# Mutating a nanobody against a CwlJ-like hydrolase

The target is the spore germination cell wall hydrolase CwlJ-like protein from Parvularcula.

Target sequence: MRRAAILSLFLLLACSPDPEPAPAPSPVPQTERADAALPTEELVCLATAAYFEARGEGEEGMAAVAHVVMNRAESEAYPDTPCAVVTQRRGRSCQFSWYCDGKPDQPKNLARYAEALTVARAVMNGEAPDPTDGATMFHASRSTPYWAQHASMTAEIGSHRFYRLD

Starting nanobody, numbered sequentially along the chain: QVQLQESGGGLVQAGGSLRLSCAASGRTFSDDSVGWFRQAPGTEREFVAAIFSINGTTYYADSVKGRFTISIDKAKNTVYLQMNSLKPEDTAVYYCAASEVPLSSDSKIYWGQGTQVTVSS

Backbone model:
Amino acid sequence: MRRAAILSLFLLLACSPDPEPAPAPSPVPQTERADAALPTEELVCLATAAYFEARGEGEEGMAAVAHVVMNRAESEAYPDTPCAVVTQRRGRSCQFSWYCDGKPDQPKNLARYAEALTVARAVMNGEAPDPTDGATMFHASRSTPYWAQHASMTAEIGSHRFYRLD
Amino acid sequence: QVQLQESGGGLVQAGGSLRLSCAASGRTFSDDSVGWFRQAPGTEREFVAAIFSINGTTYYADSVKGRFTISIDKAKNTVYLQMNSLKPEDTAVYYCAASEVPLSSDSKIYWGQGTQVTVSS
């Protein structure tokens, strides 16, 4: 349901005003890029995280959240896919509170979700710089979690503070 | 549900060593900051050392750096504080604390009951 609804939302947002980008590019590398243009389960998970955490914080805020998920997925210490990172649980709680809060996880603001998809795709393809300097942790700027008091902050972006373990 | 049990405190001569243990029950240390704090009478509780269980990264207060070593045994669900070259200023009640490290959920901190360390001259 949630993943299917997200995929349907992709199709609803695929209202393309520009038909000319369809022309077949030449070699195999462009075929790989065309595959990356299709929504995948992993892209949807990444975009959903950016949407719920940072939809009011612009492209930089969404890119920061998306990069943290990707930084975790690329680390041997964490689950190795964006979806596994985004849905990771710890006892009764989740890494992302929106995932376990019992509410529907389908984005309702289609314009903000389209922005999240665009940002997540750029991050996943390596086309967006990482504003967090490799962070794997963050918290809301209004909170003072105990673990953050001795950790090294790498960035403060939007309403979040970002941390990397040295 | 989550309980932390300290052990290994006691009386020791200056220059001596002690090893504190903090055993957890009710959950395993998978992605936590686990550490030690201390409080001497009439002072605020102060940070001593922490380890992030996800990758073993450690942090130390300046006052103990080079003398204390924190470590984790995930199989035993236990964190250790090796305290060498002890000074009378290290006399305090030592508390184990564990903090979850979620991304967007509020973190919760759990405290042990404390163990007394007394360093005599």

All structures and binding effects described here were predicted by computer rather than measured.

## 1. Positions 105 and 108

The first mutant had glycine in place of Ser105 and arginine in place of Lys108, both in CDR3. Ser105 had hydrogen-bonded to the backbone of target Cys94 and Ser97; Lys108 had no steady contact.

It was superior by the score and became the current lead. Gly105 only grazed target Ser97, and Arg108 target Ser93, so the contacts do not explain the gain.

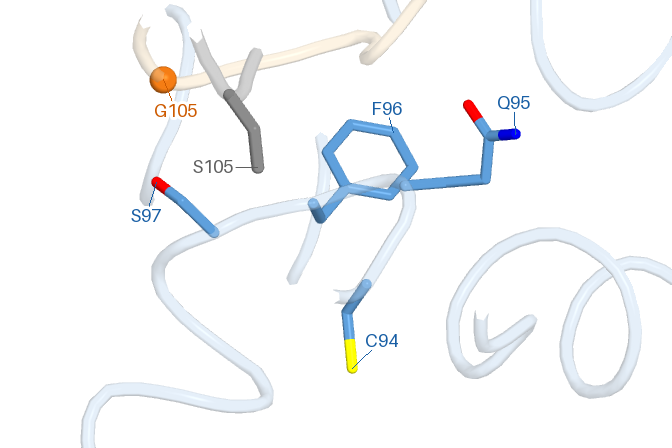
Glycine in place of Ser105 near target Cys94 and Ser97, with the old side chain gray, the new orange and the target blue. In every panel, a dashed line is a polar contact in that particular model; some don't hold up in repeat predictions, and the text doesn't count them.

## 2. Positions 52, 59 and 103

Leucine went in place of Phe52, methionine in place of Tyr59 and phenylalanine in place of Leu103. In CDR2, Phe52 had rested against target Met137, Trp147 and Leu165, and Tyr59 against His150 and Ala151. Leu103 had nestled among target Arg72, Gln95, Phe96, Met137 and Phe138.

The mutant was far inferior by the score, with no reliable binding geometry. Lost aromatic packing or crowding at 103 could be responsible.

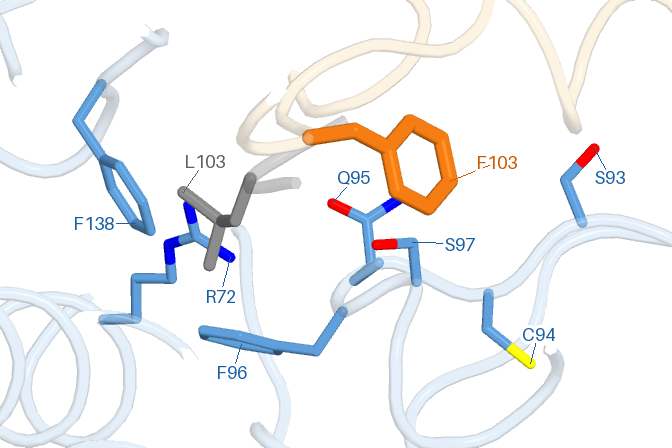
Phenylalanine in place of Leu103, with target Arg72, Phe96 and Phe138.

## 3. Positions 33, 102 and 104

This mutant carried tyrosine in place of Ser33 (CDR1), arginine in place of Pro102 and asparagine in place of Ser104. Ser33 had touched target Trp147, Pro102 had made only glancing contacts, and Ser104 had hydrogen-bonded to target Glu53, Gln95 and Ser97.

By the score it roughly tied the current lead, which stayed. Tyr33 reached target Tyr146 and His150, while Arg102 made little contact. Asn104 kept the Glu53 bond but traded the others for target Phe138 and Ala140. Gains and losses may have cancelled.

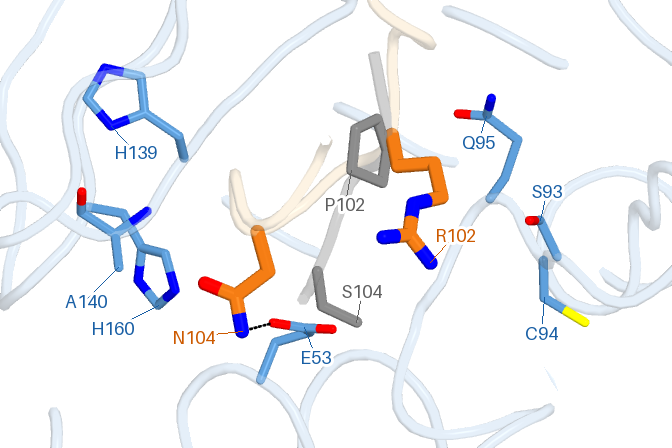
Asparagine in place of Ser104 and arginine in place of Pro102, near target Glu53, Gln95 and Ala140.

## 4. Positions 54, 102 and 104

Threonine was put in place of Ile54, and arginine in place of both Pro102 and Ser104. Ile54, in CDR2, had leaned on target Ala77 and Tyr78; the other two sat as before.

The score rated this far inferior, and its placement was uncertain. Since Arg102 had been tolerated in mutant 3, suspicion fell on the polar Thr54 or the bulky Arg104.

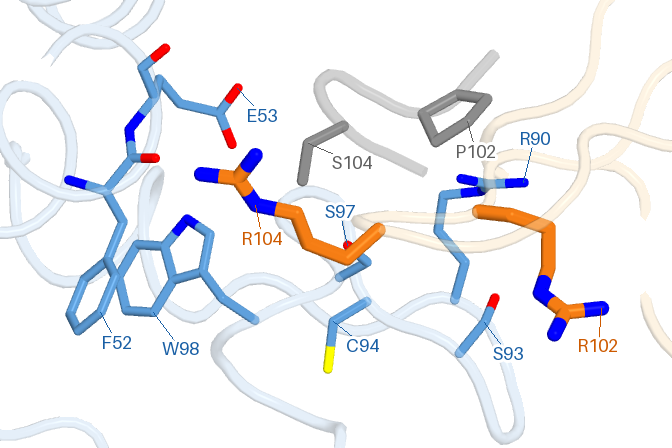
Arginine in place of Ser104 and Pro102, overlaid on the lead's pose near target Glu53, Arg90 and Ser97.

## 5. Positions 33 and 99

Tyrosine in place of Ser33 returned, with glutamine in place of Ser99. Both serines had lain by target Trp147, Ser99 only brushing it and Tyr146.

The result was about level by the score and was not kept. Tyr33 hydrogen-bonded to target His150, and Gln99 to the backbone of Tyr146 and Trp147. The cost of burying polar groups may have offset these bonds.

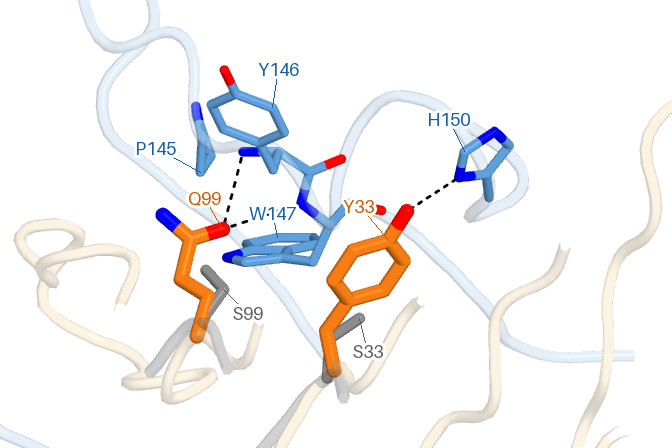
Tyrosine in place of Ser33 and glutamine in place of Ser99, beside target Tyr146, Trp147 and His150.

## 6. Positions 99, 103 and 109

CDR3 received alanine in place of Ser99, phenylalanine in place of Leu103 and valine in place of Ile109. Ser99 and Ile109 had bordered target Tyr146, while Leu103 had occupied the pocket by Phe96.

Far inferior by the score, this mutant yielded no trustworthy complex. It shared Phe103 with mutant 2, suggesting that the ring fitted poorly, though neither isolated it.

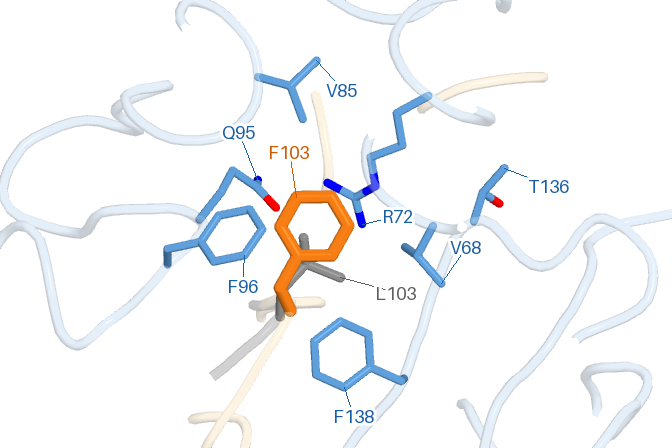
Phenylalanine in place of Leu103, among target Val68, Arg72, Phe96 and Phe138.

## 7. Positions 104 and 108

Threonine stood in place of Ser104, the partner of target Glu53 and Ser97, and leucine in place of Arg108, which had skimmed target Ser93.

The pair proved far inferior by the score, without a dependable pose. Threonine retains a hydroxyl, but its branch next to the backbone may have disturbed the loop. Leu108 could also have contributed.

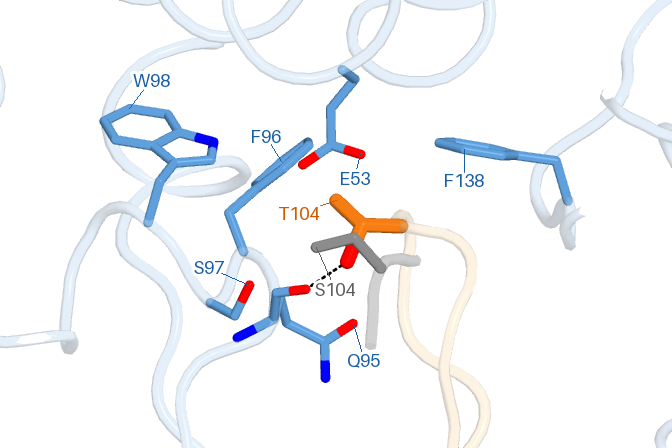
Threonine in place of Ser104, near target Glu53, Gln95 and Ser97.

## 8. Positions 55 and 107

Histidine went in place of Asn55 and phenylalanine in place of Ser107. Asn55 had lightly touched target Ala77 and Leu165, and Ser107 target Pro145 and Trp147.

By the score the mutant was far inferior, and it could not be placed confidently. Light contact may not have meant room for a ring.

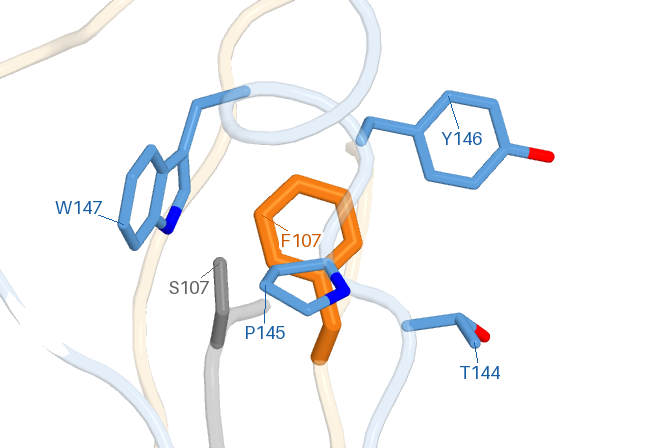
Phenylalanine in place of Ser107, overlaid on the lead's pose beside target Pro145 and Trp147.

## 9. Positions 27 and 59

This mutant had glycine in place of Arg27 and lysine in place of Tyr59. Arg27 had sat near the like-charged target Arg90, and Tyr59 against target His150 and Ala151.

It came out far inferior by the score. Gly27 made no lasting contact, and Lys59 kept His150 but lost Ala151. Any relief from repulsion was perhaps outweighed by losing the ring or loosening CDR1.

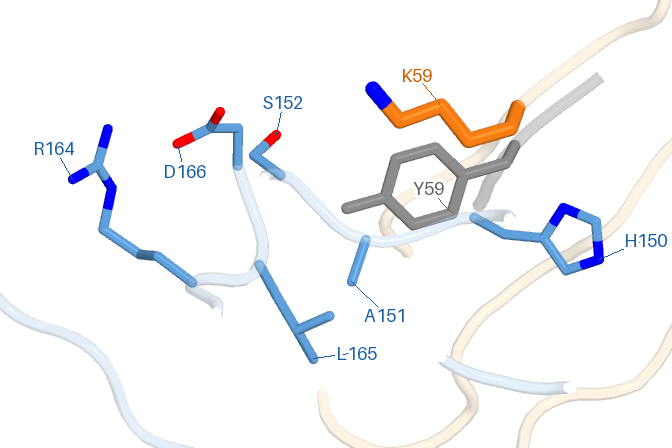
Lysine in place of Tyr59, near target His150, Ala151 and Asp166.

## 10. Positions 33, 54 and 102

The mutations were tyrosine in place of Ser33, valine in place of Ile54 and leucine in place of Pro102. The old residues had respectively touched target Trp147, packed against Ala77 and Tyr78, and grazed Arg90, Gln95 and Phe138.

The score ranked this mutant superior, making it the current lead. Tyr33 added packing and a hydrogen bond with target His150, Val54 kept its partners, and Leu102 settled against target Ser93. Binder Val101 gained a backbone bond to target Gln95. Tyr33 had appeared in two ties, so Leu102 or the combination may have mattered.

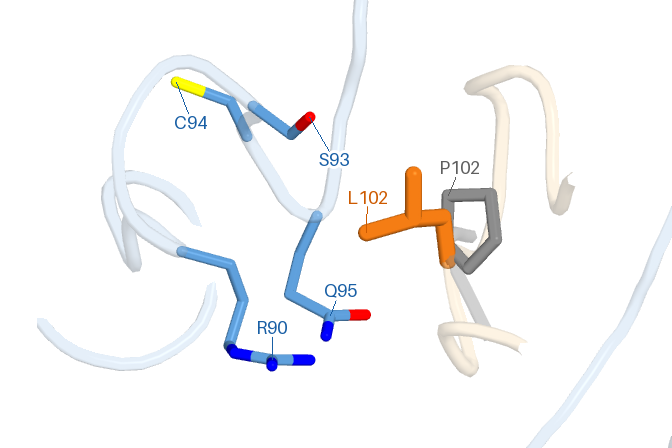
Leucine in place of Pro102, beside target Arg90, Ser93 and Gln95.

## 11. Positions 54 and 101

Isoleucine returned in place of Val54, by target Ala77 and Tyr78. Methionine went in place of Val101, which had packed against target Met137 and Trp147.

Superior by the score, this became the current lead. Ile54 had the same partners, whereas Met101 also reached target Leu165. The longer, flexible side chain plausibly filled this hydrophobic patch better, though it was not tested alone.

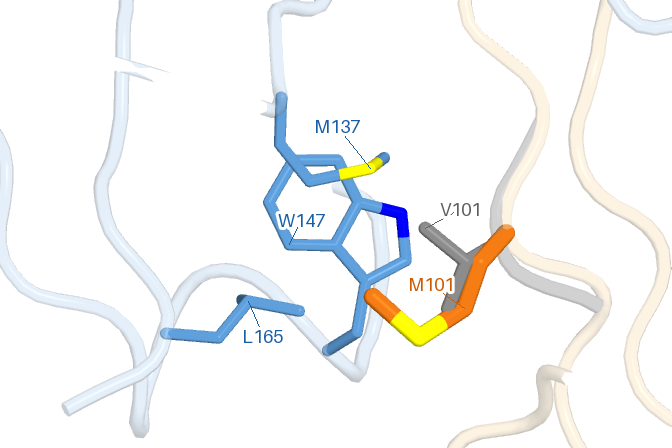
Methionine in place of Val101, with target Met137, Trp147 and Leu165.

## 12. Positions 54 and 102

Leucine was put in place of Ile54, again beside target Ala77 and Tyr78, and alanine in place of Leu102, which had covered target Ser93 and Gln95.

The outcome was far inferior by the score. Leu54 kept its neighbors, but Ala102 made only faint contacts, and binder Met101 lost its backbone bond to target Gln95. Leu102 may have been bracing the loop.

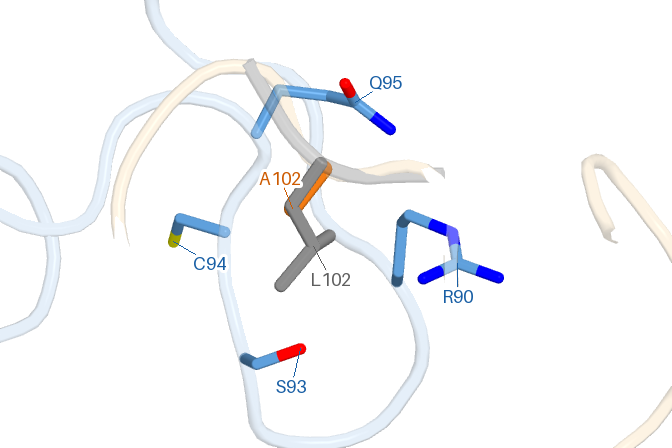
Alanine in place of Leu102, near target Ser93, Cys94 and Gln95.

## 13. Positions 59, 100 and 103

Asparagine went in place of Tyr59, isoleucine in place of Glu100 and serine in place of Leu103. Tyr59 had hydrogen-bonded to the backbone of target His150 and Asp166, Glu100 had bonded to Ser93, and Leu103 had filled its pocket.

By the score, this was far inferior. Asn59 lost both bonds, and Ile100 bonded through its backbone to target Trp147 instead. Ser103 hydrogen-bonded to target Arg72 but lost Met137, probably leaving the pocket underfilled.

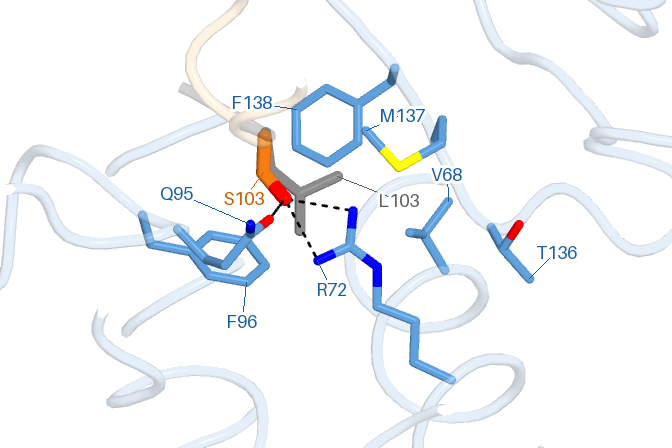
Serine in place of Leu103, among target Arg72, Phe96, Met137 and Phe138.

## 14. Positions 31, 103 and 108

This mutant carried tyrosine in place of Asp31, glutamine in place of Leu103 and glycine in place of Arg108. Asp31 had bonded through its backbone to target Arg90, Leu103 had sat by Phe96 and Met137, and Arg108 had lacked a steady partner.

The score judged it far inferior, although Tyr31 added contacts with target Ala77, Tyr78 and Gln88. Gly108 stayed unengaged. Gln103, like serine, bonded to target Arg72 and lost Met137, again suggesting a poor substitute for hydrophobic packing.

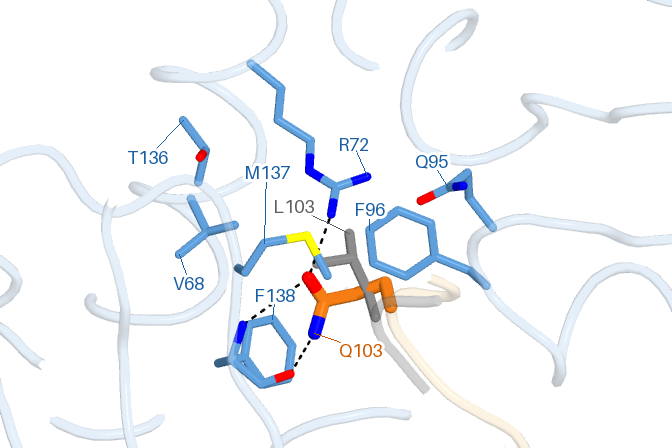
Glutamine in place of Leu103, among target Arg72, Phe96, Met137 and Phe138.

## 15. Positions 101 and 104

Tryptophan stood in place of Met101, which had contacted target Met137, Trp147 and Leu165. Leucine stood in place of Ser104, which had bonded to target Glu53 and Ser97.

The mutant was far inferior by the score, with no convincing pose. Tryptophan may have been too large, and leucine's side chain cannot hydrogen-bond.

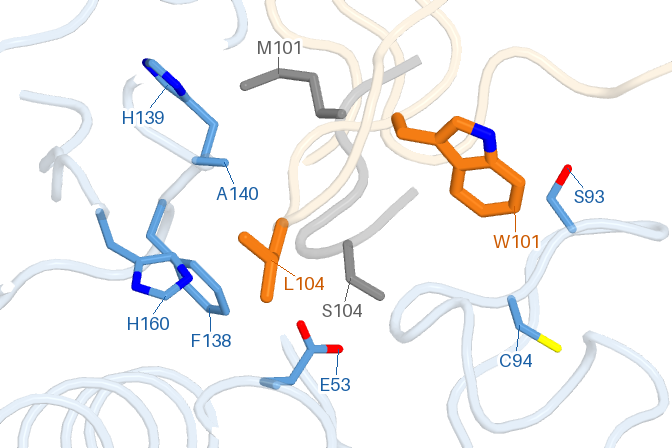
Leucine in place of Ser104 and tryptophan in place of Met101, near target Glu53 and Phe138.

## 16. Positions 27, 54 and 99

Serine went in place of Arg27, and phenylalanine in place of both Ile54 and Ser99. These had lain near target Arg90, against Ala77 and Tyr78, and loosely by Tyr146 and Trp147, respectively.

This was inferior by the score. Ser27 grazed target Arg90, Phe54 added Leu165, and Phe99 met Tyr146. However, binder Ile109 lost target Tyr146 and binder Phe52 lost Ala151, so the rings may have displaced existing packing.

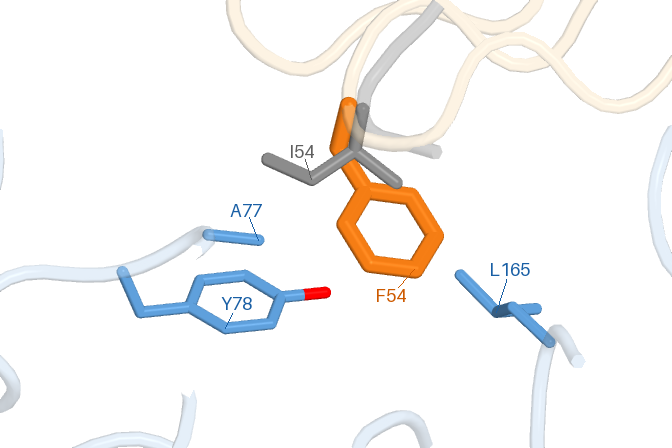
Phenylalanine in place of Ile54, with target Ala77, Tyr78 and Leu165.

## What the predictions favor

Mutant 11 was the best overall, far superior to the start by the score, with a confidently predicted interface. It carried Tyr33, Met101, Leu102, Gly105 and Arg108.

Final sequence: QVQLQESGGGLVQAGGSLRLSCAASGRTFSDDYVGWFRQAPGTEREFVAAIFSINGTTYYADSVKGRFTISIDKAKNTVYLQMNSLKPEDTAVYYCAASEMLLSGDSRIYWGQGTQVTVSS

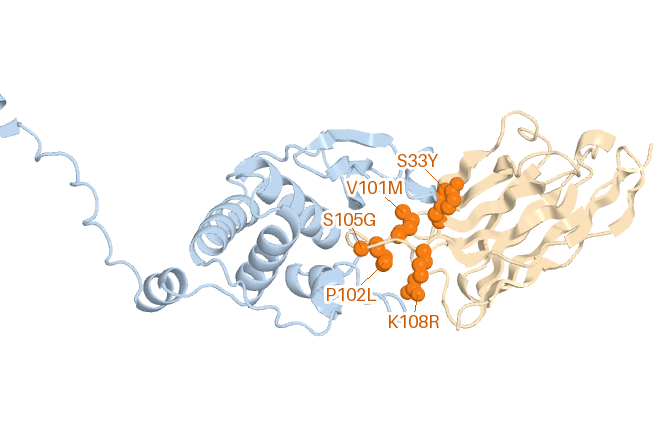
The final complex, with the target pale blue, the nanobody pale orange and the changed side chains as orange spheres.

The predictions favor a CDR3 with flexible, hydrophobic Met101 against target Met137, Trp147 and Leu165, Leu102 over target Ser93 and Gln95, and Leu103 between target Phe96, Met137 and Phe138. Position 104 seems to need a compact hydrogen-bond donor for target Glu53: serine served, and asparagine was tolerated.

Around target Tyr146, Trp147 and His150, the favored design used aromatics at binder positions 33, 52 and 59. Isoleucine or valine at 54 suited target Ala77 and Tyr78, while polar CDR1 groups, including Asp32, engaged target Arg90.

The predictions disfavored mutants with aromatic or polar residues at 103, threonine, leucine or arginine at 104, alanine at 102, or a replacement for Tyr59. Every mutant combined mutations, so these preferences remain inferences.